# Designing a nanobody against the gene 1.2 protein of phage T3

A surface that mixes greasy and charged side chains sets a binder two tasks: to cover the hydrocarbon, and to find partners for the polar groups that lose their water along the way. The gene 1.2 protein of Enterobacteria phage T3 posed this problem at a site built from strands, loops and a helix.

Target sequence: MMMGRIYSGNLNDYKDAVARLQEDHDVTVKMESFSYENPAKMCRSCGEVLSVFTRSGHLVASRTFEHSDSDVQINAQTAWLRKVHSELKHWK

Starting nanobody: QVQLVESGGGMVQPGGSLRLSCAASGFALILLEMSWVRRAPGKGPEWVSYIESIDGNTDYADSVKGRFTISRDNAKNTLYLQMNSLKPEDTALYYCARGPNKKGLDGLDIWGQGTQVTVSS

Predicted structure:
Amino acid sequence: MMMGRIYSGNLNDYKDAVARLQEDHDVTVKMESFSYENPAKMCRSCGEVLSVFTRSGHLVASRTFEHSDSDVQINAQTAWLRKVHSELKHWK
Amino acid sequence: QVQLVESGGGMVQPGGSLRLSCAASGFALILLEMSWVRRAPGKGPEWVSYIESIDGNTDYADSVKGRFTISRDNAKNTLYLQMNSLKPEDTALYYCARGPNKKGLDGLDIWGQGTQVTVSS
């Protein structure tokens, strides 16, 4: 669930990528937002960490998506989730 | 069961080269952000480099840019740090670590035991 950010991209594709990953590999996808003051840009810099956990709670994938560029690139997150899905075929 | 084991350290003269390896077990290296961190004698830890999950974009501390290269071999589940043009100030215990992308040390959850690099005449 995304909170307090400007998001662009296809939400249905994102949701589908999350659902496929979770169902096909029996994992949970979590997204955590963060922000910090960025004096160089005279604004807050923001980001999300997407993490993928096994049912037992072990971390198997993670990536940080920063949007100090003004908005969240949800399509980039979707692309990453699909690559994670593909890579997990090679691990158990 | 998750483990990182560094190797490849040693003594080398200034101007020399070394390649460090970090063998990962218990997780797929390509799926996590990975970093190299070093601790010089009498100093706190200093972030050196990272590589992004899957896409493999890299970044480096200013002090090592142009001399060090981070890479990985997904088939061997191993992370590397190629160190060229070594200087005495590169002397440190070098660790690989995994965790969310921050150029600092926040978010790094698993660390190896480190491998010593000593650069001296």

Residues are numbered sequentially along each chain, with no antibody scheme. Every structure and outcome here was computed, and none was measured.

In the starting model, the nanobody's first loop, CDR1, placed Leu31 between a target strand and the helix. CDR2 lay against the target's Arg63, Trp80 and Lys83, and CDR3 reached its Phe34 and Val49. A script made each variant from the best design so far, the incumbent.

1. E52R, in CDR2, was predicted to improve binding and became the incumbent. Glu52 had formed a salt bridge with the target's Arg63, whereas Arg52 rested against that residue, positive charge beside positive charge. The binder's Asp55 also lost its bridge to target Lys83. Arginines can stack despite their charge, but these contacts did not explain the gain.

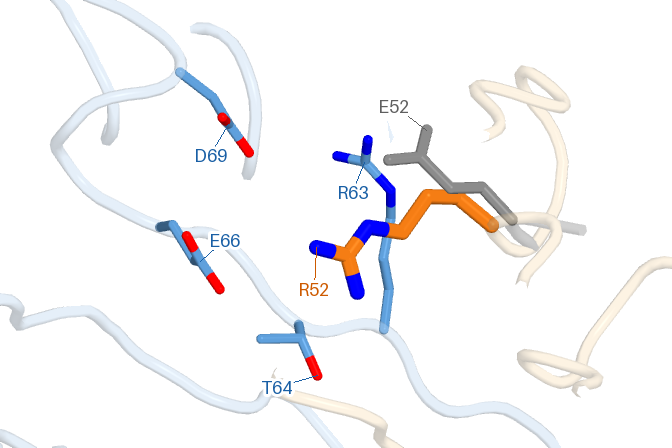
E52R is shown near target Arg63, Glu66 and Asp69, with the old side chain gray, the new one orange and target residues blue. Throughout, dashed lines are the polar contacts of just the one model drawn; the text goes by what most predictions agree on, which may be fewer bonds.

2. P100N and K103R, both in CDR3, together scored slightly above the incumbent and were carried forward. Pro100 had touched the target's Val49, while Asn100 hydrogen-bonded to its Thr64. Lys103 had lacked a steady partner, but Arg103 lay against target Phe34, a pairing suited to arginine's flat end group. Either substitution could have supplied the small gain.

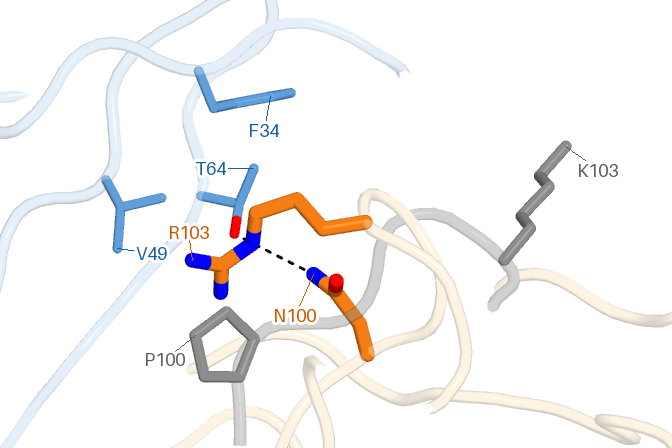
P100N and K103R are shown with target Phe34, Val49 and Thr64, the old binder overlaid on the new pose.

3. K102A scored level with the incumbent and was not kept. Lys102 had contacted the target's Tyr36 and formed a salt bridge with its Glu66, while the short Ala102 met target Phe34 instead. The bridge appeared dispensable, or else other shifts at the interface made up for it.

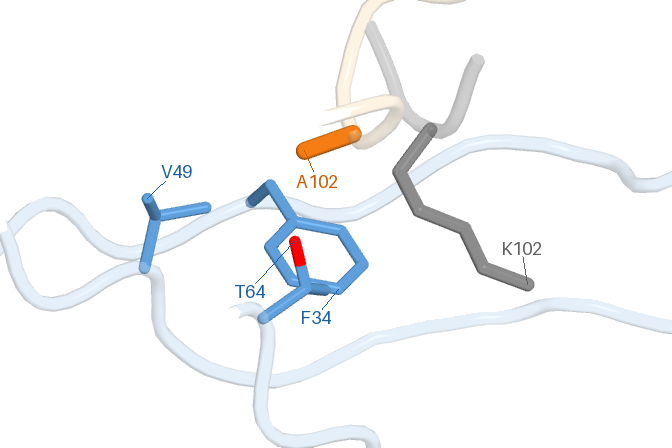
K102A is shown with target Phe34, Val49 and Thr64, the old binder overlaid on the new pose.

4. L32G with K102N was strongly disfavored by the calculation. The nanobody could no longer be placed reliably, so no new contacts could be read. Leu32, in CDR1, had covered the target's Leu59, Ala61 and Ser62, and glycine would remove that cover while loosening the backbone. Since position 102 had tolerated alanine, L32G was the likelier cause, though it was not tested alone.

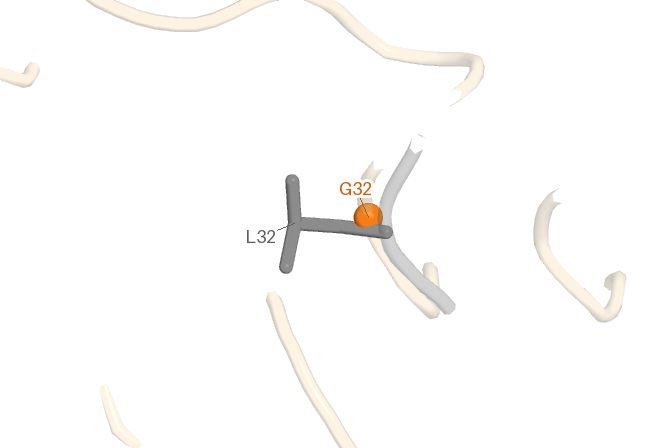
L32G is shown with the old binder overlaid on the new pose.

5. A28W and K102M left predicted binding about the same, and the incumbent stayed. In CDR1, Trp28 kept alanine's contact with the target's Trp91 and added a hydrogen bond to its backbone. Met102 lay along target Thr64 and Glu66 without a salt bridge. Meanwhile the binder's Leu31 lost touch with target Val84 and Leu88, which may have offset any gain.

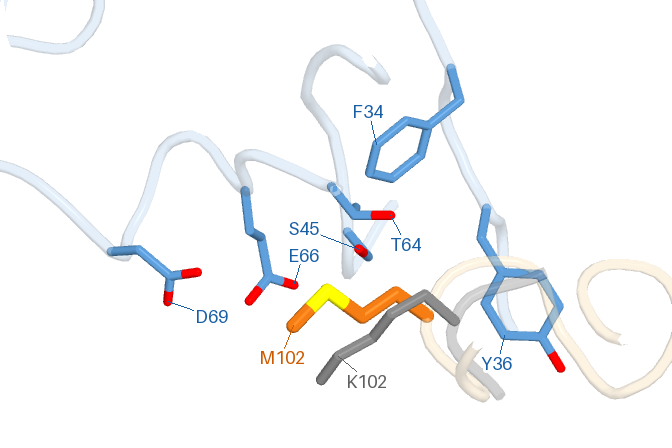
K102M is shown among target Phe34, Tyr36, Thr64 and Glu66.

6. The CDR2 pair R52L and D55Q was neither favored nor disfavored, and was set aside. In the incumbent, Arg52 sat near the target's Arg63 but also bridged to its Glu66 and Asp69. Leu52 only grazed the target, and Gln55 replaced aspartate's salt bridge to target Arg63 with a hydrogen bond. Relief from repulsion, along with new backbone hydrogen bonds involving the binder's Ser53, may have balanced the lost attractions.

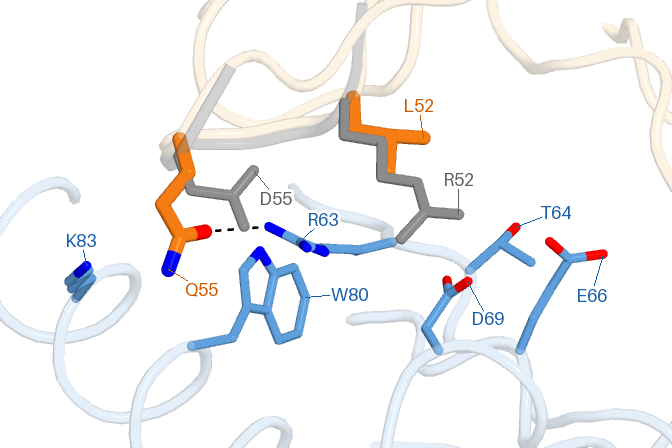
R52L and D55Q are shown with target Arg63, Glu66, Asp69 and Lys83.

7. A28S, L32F, R52E and N101T together scored about even with the incumbent, which remained. Ser28 still touched the target's Trp91, Phe32 extended leucine's footprint to its Val60, and position 101 had no steady partner before or after. The binder's Glu52 and Asp55 regained their bridges to target Arg63 and Lys83 respectively, while its Lys102 lost the one to target Glu66. Tidier charge pairing in CDR2 brought no net advantage in this combination.

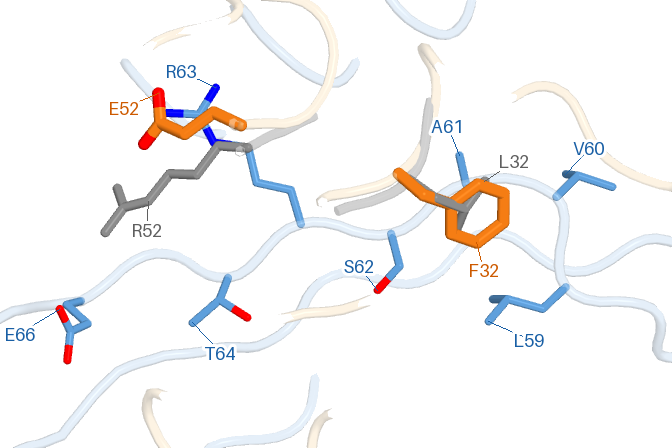
L32F and R52E are shown along target Leu59 through Thr64.

8. K102R made no appreciable difference to predicted binding and was dropped. Arg102 preserved lysine's salt bridge with the target's Glu66 and made a backbone hydrogen bond with its Tyr36. Keeping the charge thus fared much like removing it, suggesting a permissive position.

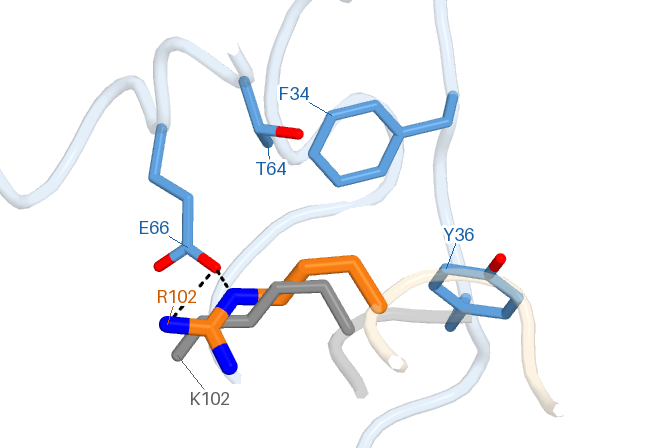
K102R is shown with target Phe34, Tyr36, Thr64 and Glu66.

9. With N101T and K102A, the variant was predicted to bind about as well as the incumbent and did not replace it. Both new residues made backbone hydrogen bonds with the target's Tyr36, and Ala102 again traded the lysine's bridge for contact with target Phe34. However, the binder's Arg103 left that ring and its Asn100 let go of target Thor64. CDR3 seemed to have exchanged one set of contacts for an equivalent one.

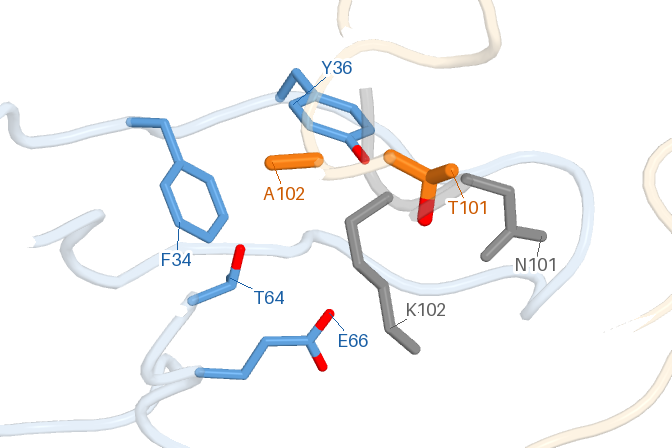
N101T and K102A are shown with target Phe34, Tyr36, Thr64 and Glu66.

10. L32F alone scored slightly below the incumbent. The ring kept leucine's contacts with the target's Leu59, Ala61 and Ser62 and added its Val60, but the binder's Asn100 lost its hydrogen bond to target Thor64. Other variants had lost that bond without penalty, so the contacts left this small decline unexplained.

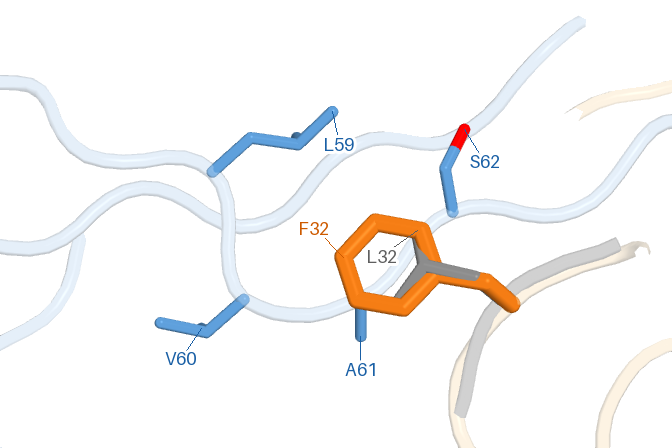
L32F is shown with target Leu59, Val60, Ala61 and Ser62.

11. The combination of R52E, D55E, N100P and K102R was predicted to bind far worse. Glu52 paired with the target's Arg63, and the bridge from position 55 moved to its Lys83. Pro100, unable to donate a hydrogen bond, left target Thor64 for Val49 and Ser62. Its neighbors changed partners too, with Arg102 turning to the target's Glu32 and Phe34, and Arg103 leaving Phe34 for target Glu66. This rearrangement may have been costly, but proline alone was hard to blame, since replacing it in variant 2 had accompanied only a slight gain.

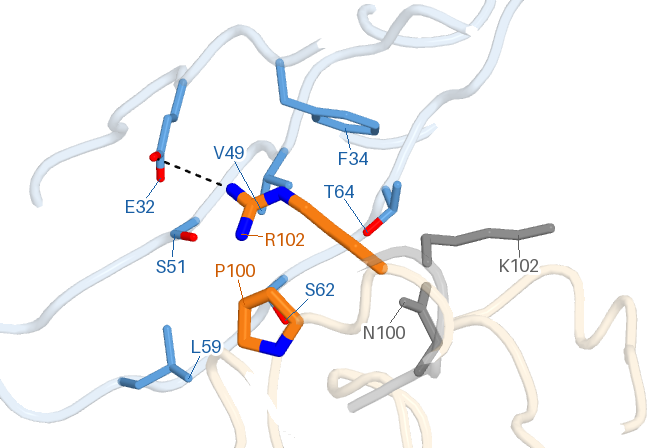
N100P and K102R are shown with target Glu32, Phe34, Val49, Ser62 and Thr64.

12. E33N, in CDR1, was predicted to impair binding. Glu33 had lain against the target's Arg63 and hydrogen-bonded to both the backbone and side chain of its Thr64. Asn33 merely brushed target Ser62, and CDR3 lost contacts as well. The neutral amide was probably a poor substitute for a carboxylate, which accepts hydrogen bonds well and suits a neighboring arginine.

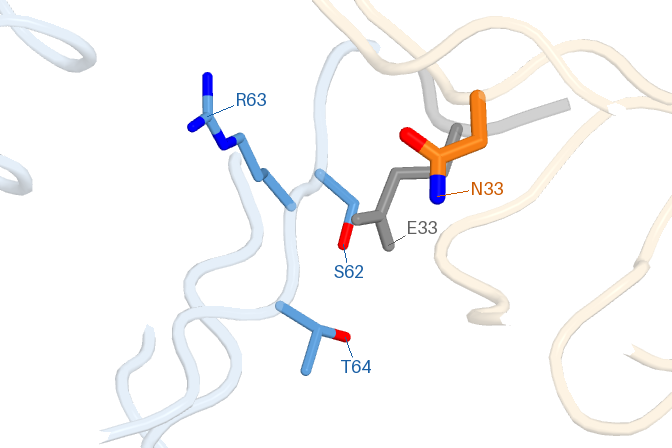
E33N is shown with target Ser62, Arg63 and Thr64.

13. L32N, R52E, D55E and K102A scored on a par with the incumbent and were not retained. Asn32 replaced leucine's nonpolar contacts with hydrogen bonds to the target backbone at Val60 and Ser62. Glu52 and Glu55 bridged to the target's Arg63 and Lys83 respectively, and Ala102 touched its Phe34 and Glu66. Position 32 apparently could engage this stretch by polar means too. The same glutamates had appeared in variant 11, so they seemed insufficient to explain that drop.

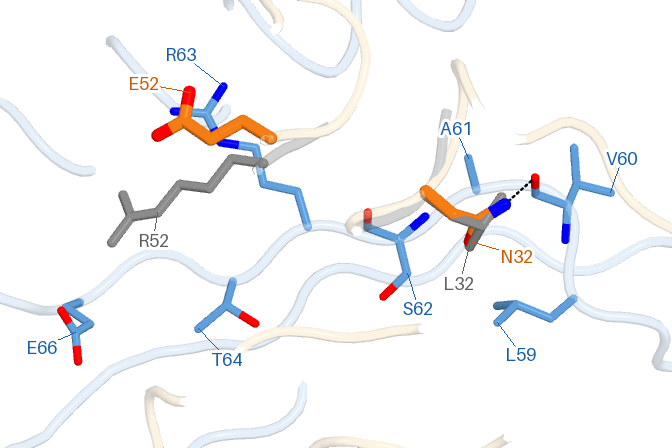
L32N and R52E are shown along target Leu59 through Thor64.

14. The calculation disfavored R103K, a return to the starting residue. Lys103 formed a salt bridge with the target's Glu32 but gave up arginine's contact with its Phe34. Because both side chains are positive, the difference probably lay in shape, with the flat guanidinium group better suited to the aromatic ring.

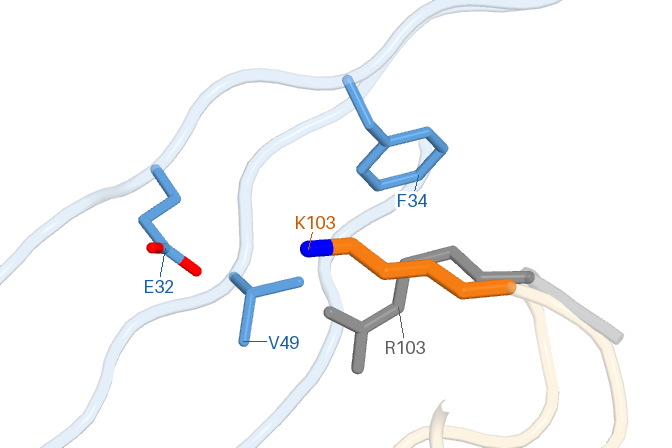
R103K is shown with target Glu32, Phe34 and Val49.

15. L31N scored far below the incumbent, and the model yielded no dependable arrangement of the complex. Leu31 had nestled among the target's Ala61, Val84, Glu87 and Leu88 while pairing its backbone with that of target Ser62. Asparagine is similar in size but polar, and burying its amide in this largely greasy spot was probably too costly.

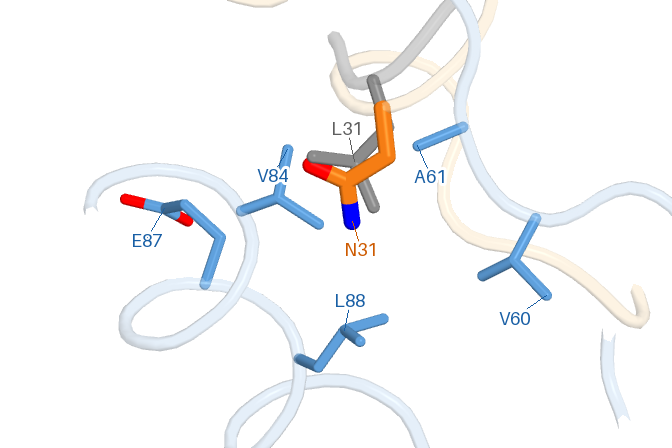
L31N is shown with target Val60, Ala61, Val84, Glu87 and Leu88.

16. L32F, E33D, R52E and K102A together were predicted to bind better, and this variant became the incumbent. Phe32 added contact with the target's Val60. The shorter Asp33 gave up glutamate's hydrogen bond to the side chain of target Thor64, kept the one to its backbone, and gained a backbone pairing with target Ser62. Glu52 and Asp55 bridged to the target's Arg63 and Lys83, and Ala102 touched its Phe34 and Glu66. Only E33D was previously untried, which made it a tempting explanation, but no variant isolated it and the gain may have needed the combination.

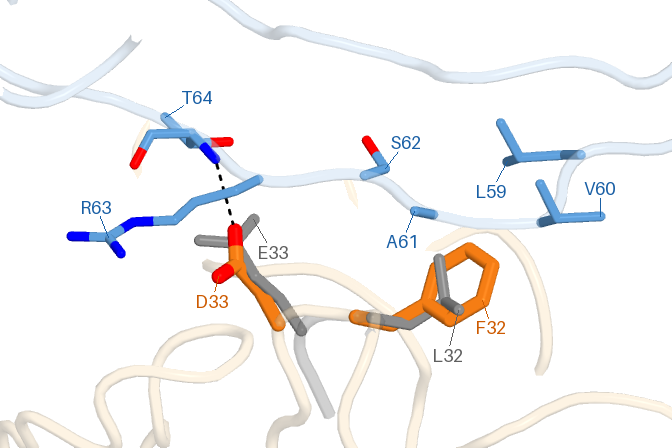
L32F and E33D are shown along target Leu59 through Thr64.

Variant 16 was the best design overall and was predicted to bind far better than the start, with a confidently modelled interface. It carried L32F, E33D, P100N, K102A and K103R, while position 52 had returned to glutamate.

Final nanobody: QVQLVESGGGMVQPGGSLRLSCAASGFALILFDMSWVRRAPGKGPEWVSYIESIDGNTDYADSVKGRFTISRDNAKNTLYLQMNSLKPEDTALYYCARGNNARGLDGLDIWGQGTQVTVSS

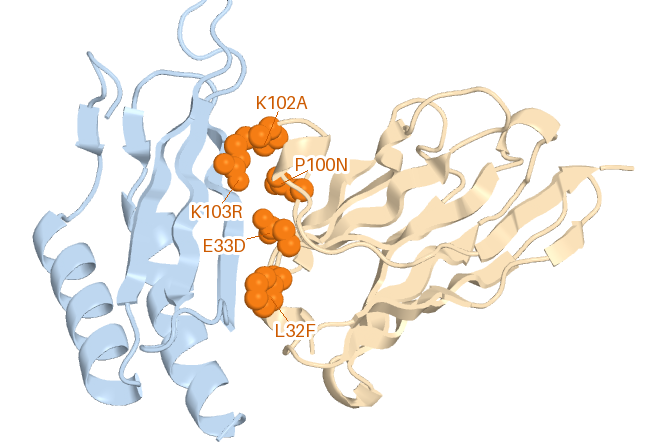
The final complex is shown with the target pale blue, the binder pale orange and the side chains that differ from the start as orange spheres.

For this target, the predictions favored a binder anchored through CDR1, with hydrophobic Leu31 between strand and helix and backbone hydrogen bonds to the target's Ser62. Binder position 32 accepted leucine, phenylalanine or asparagine, depending on the accompanying substitutions, and position 33 did best with an acid beside target Arg63 and Thor64. In CDR3, arginine was favored over lysine at 103, against target Phe34, and the best design kept Asn100 hydrogen-bonded to target Thor64.

That design also set Ile54, which was never varied, against the target's helix, and offered acids at 52 and 55 to the target's Arg63 and Lys83. Those acids were not a general requirement, since arginine at 52 had been favored in the starting background. Binder positions 28, 101 and 102 appeared tolerant. The calculations argued against asparagine at 31 or 33 and lysine at 103 and, less certainly because other substitutions came with them, against glycine at 32 and a return to proline at 100.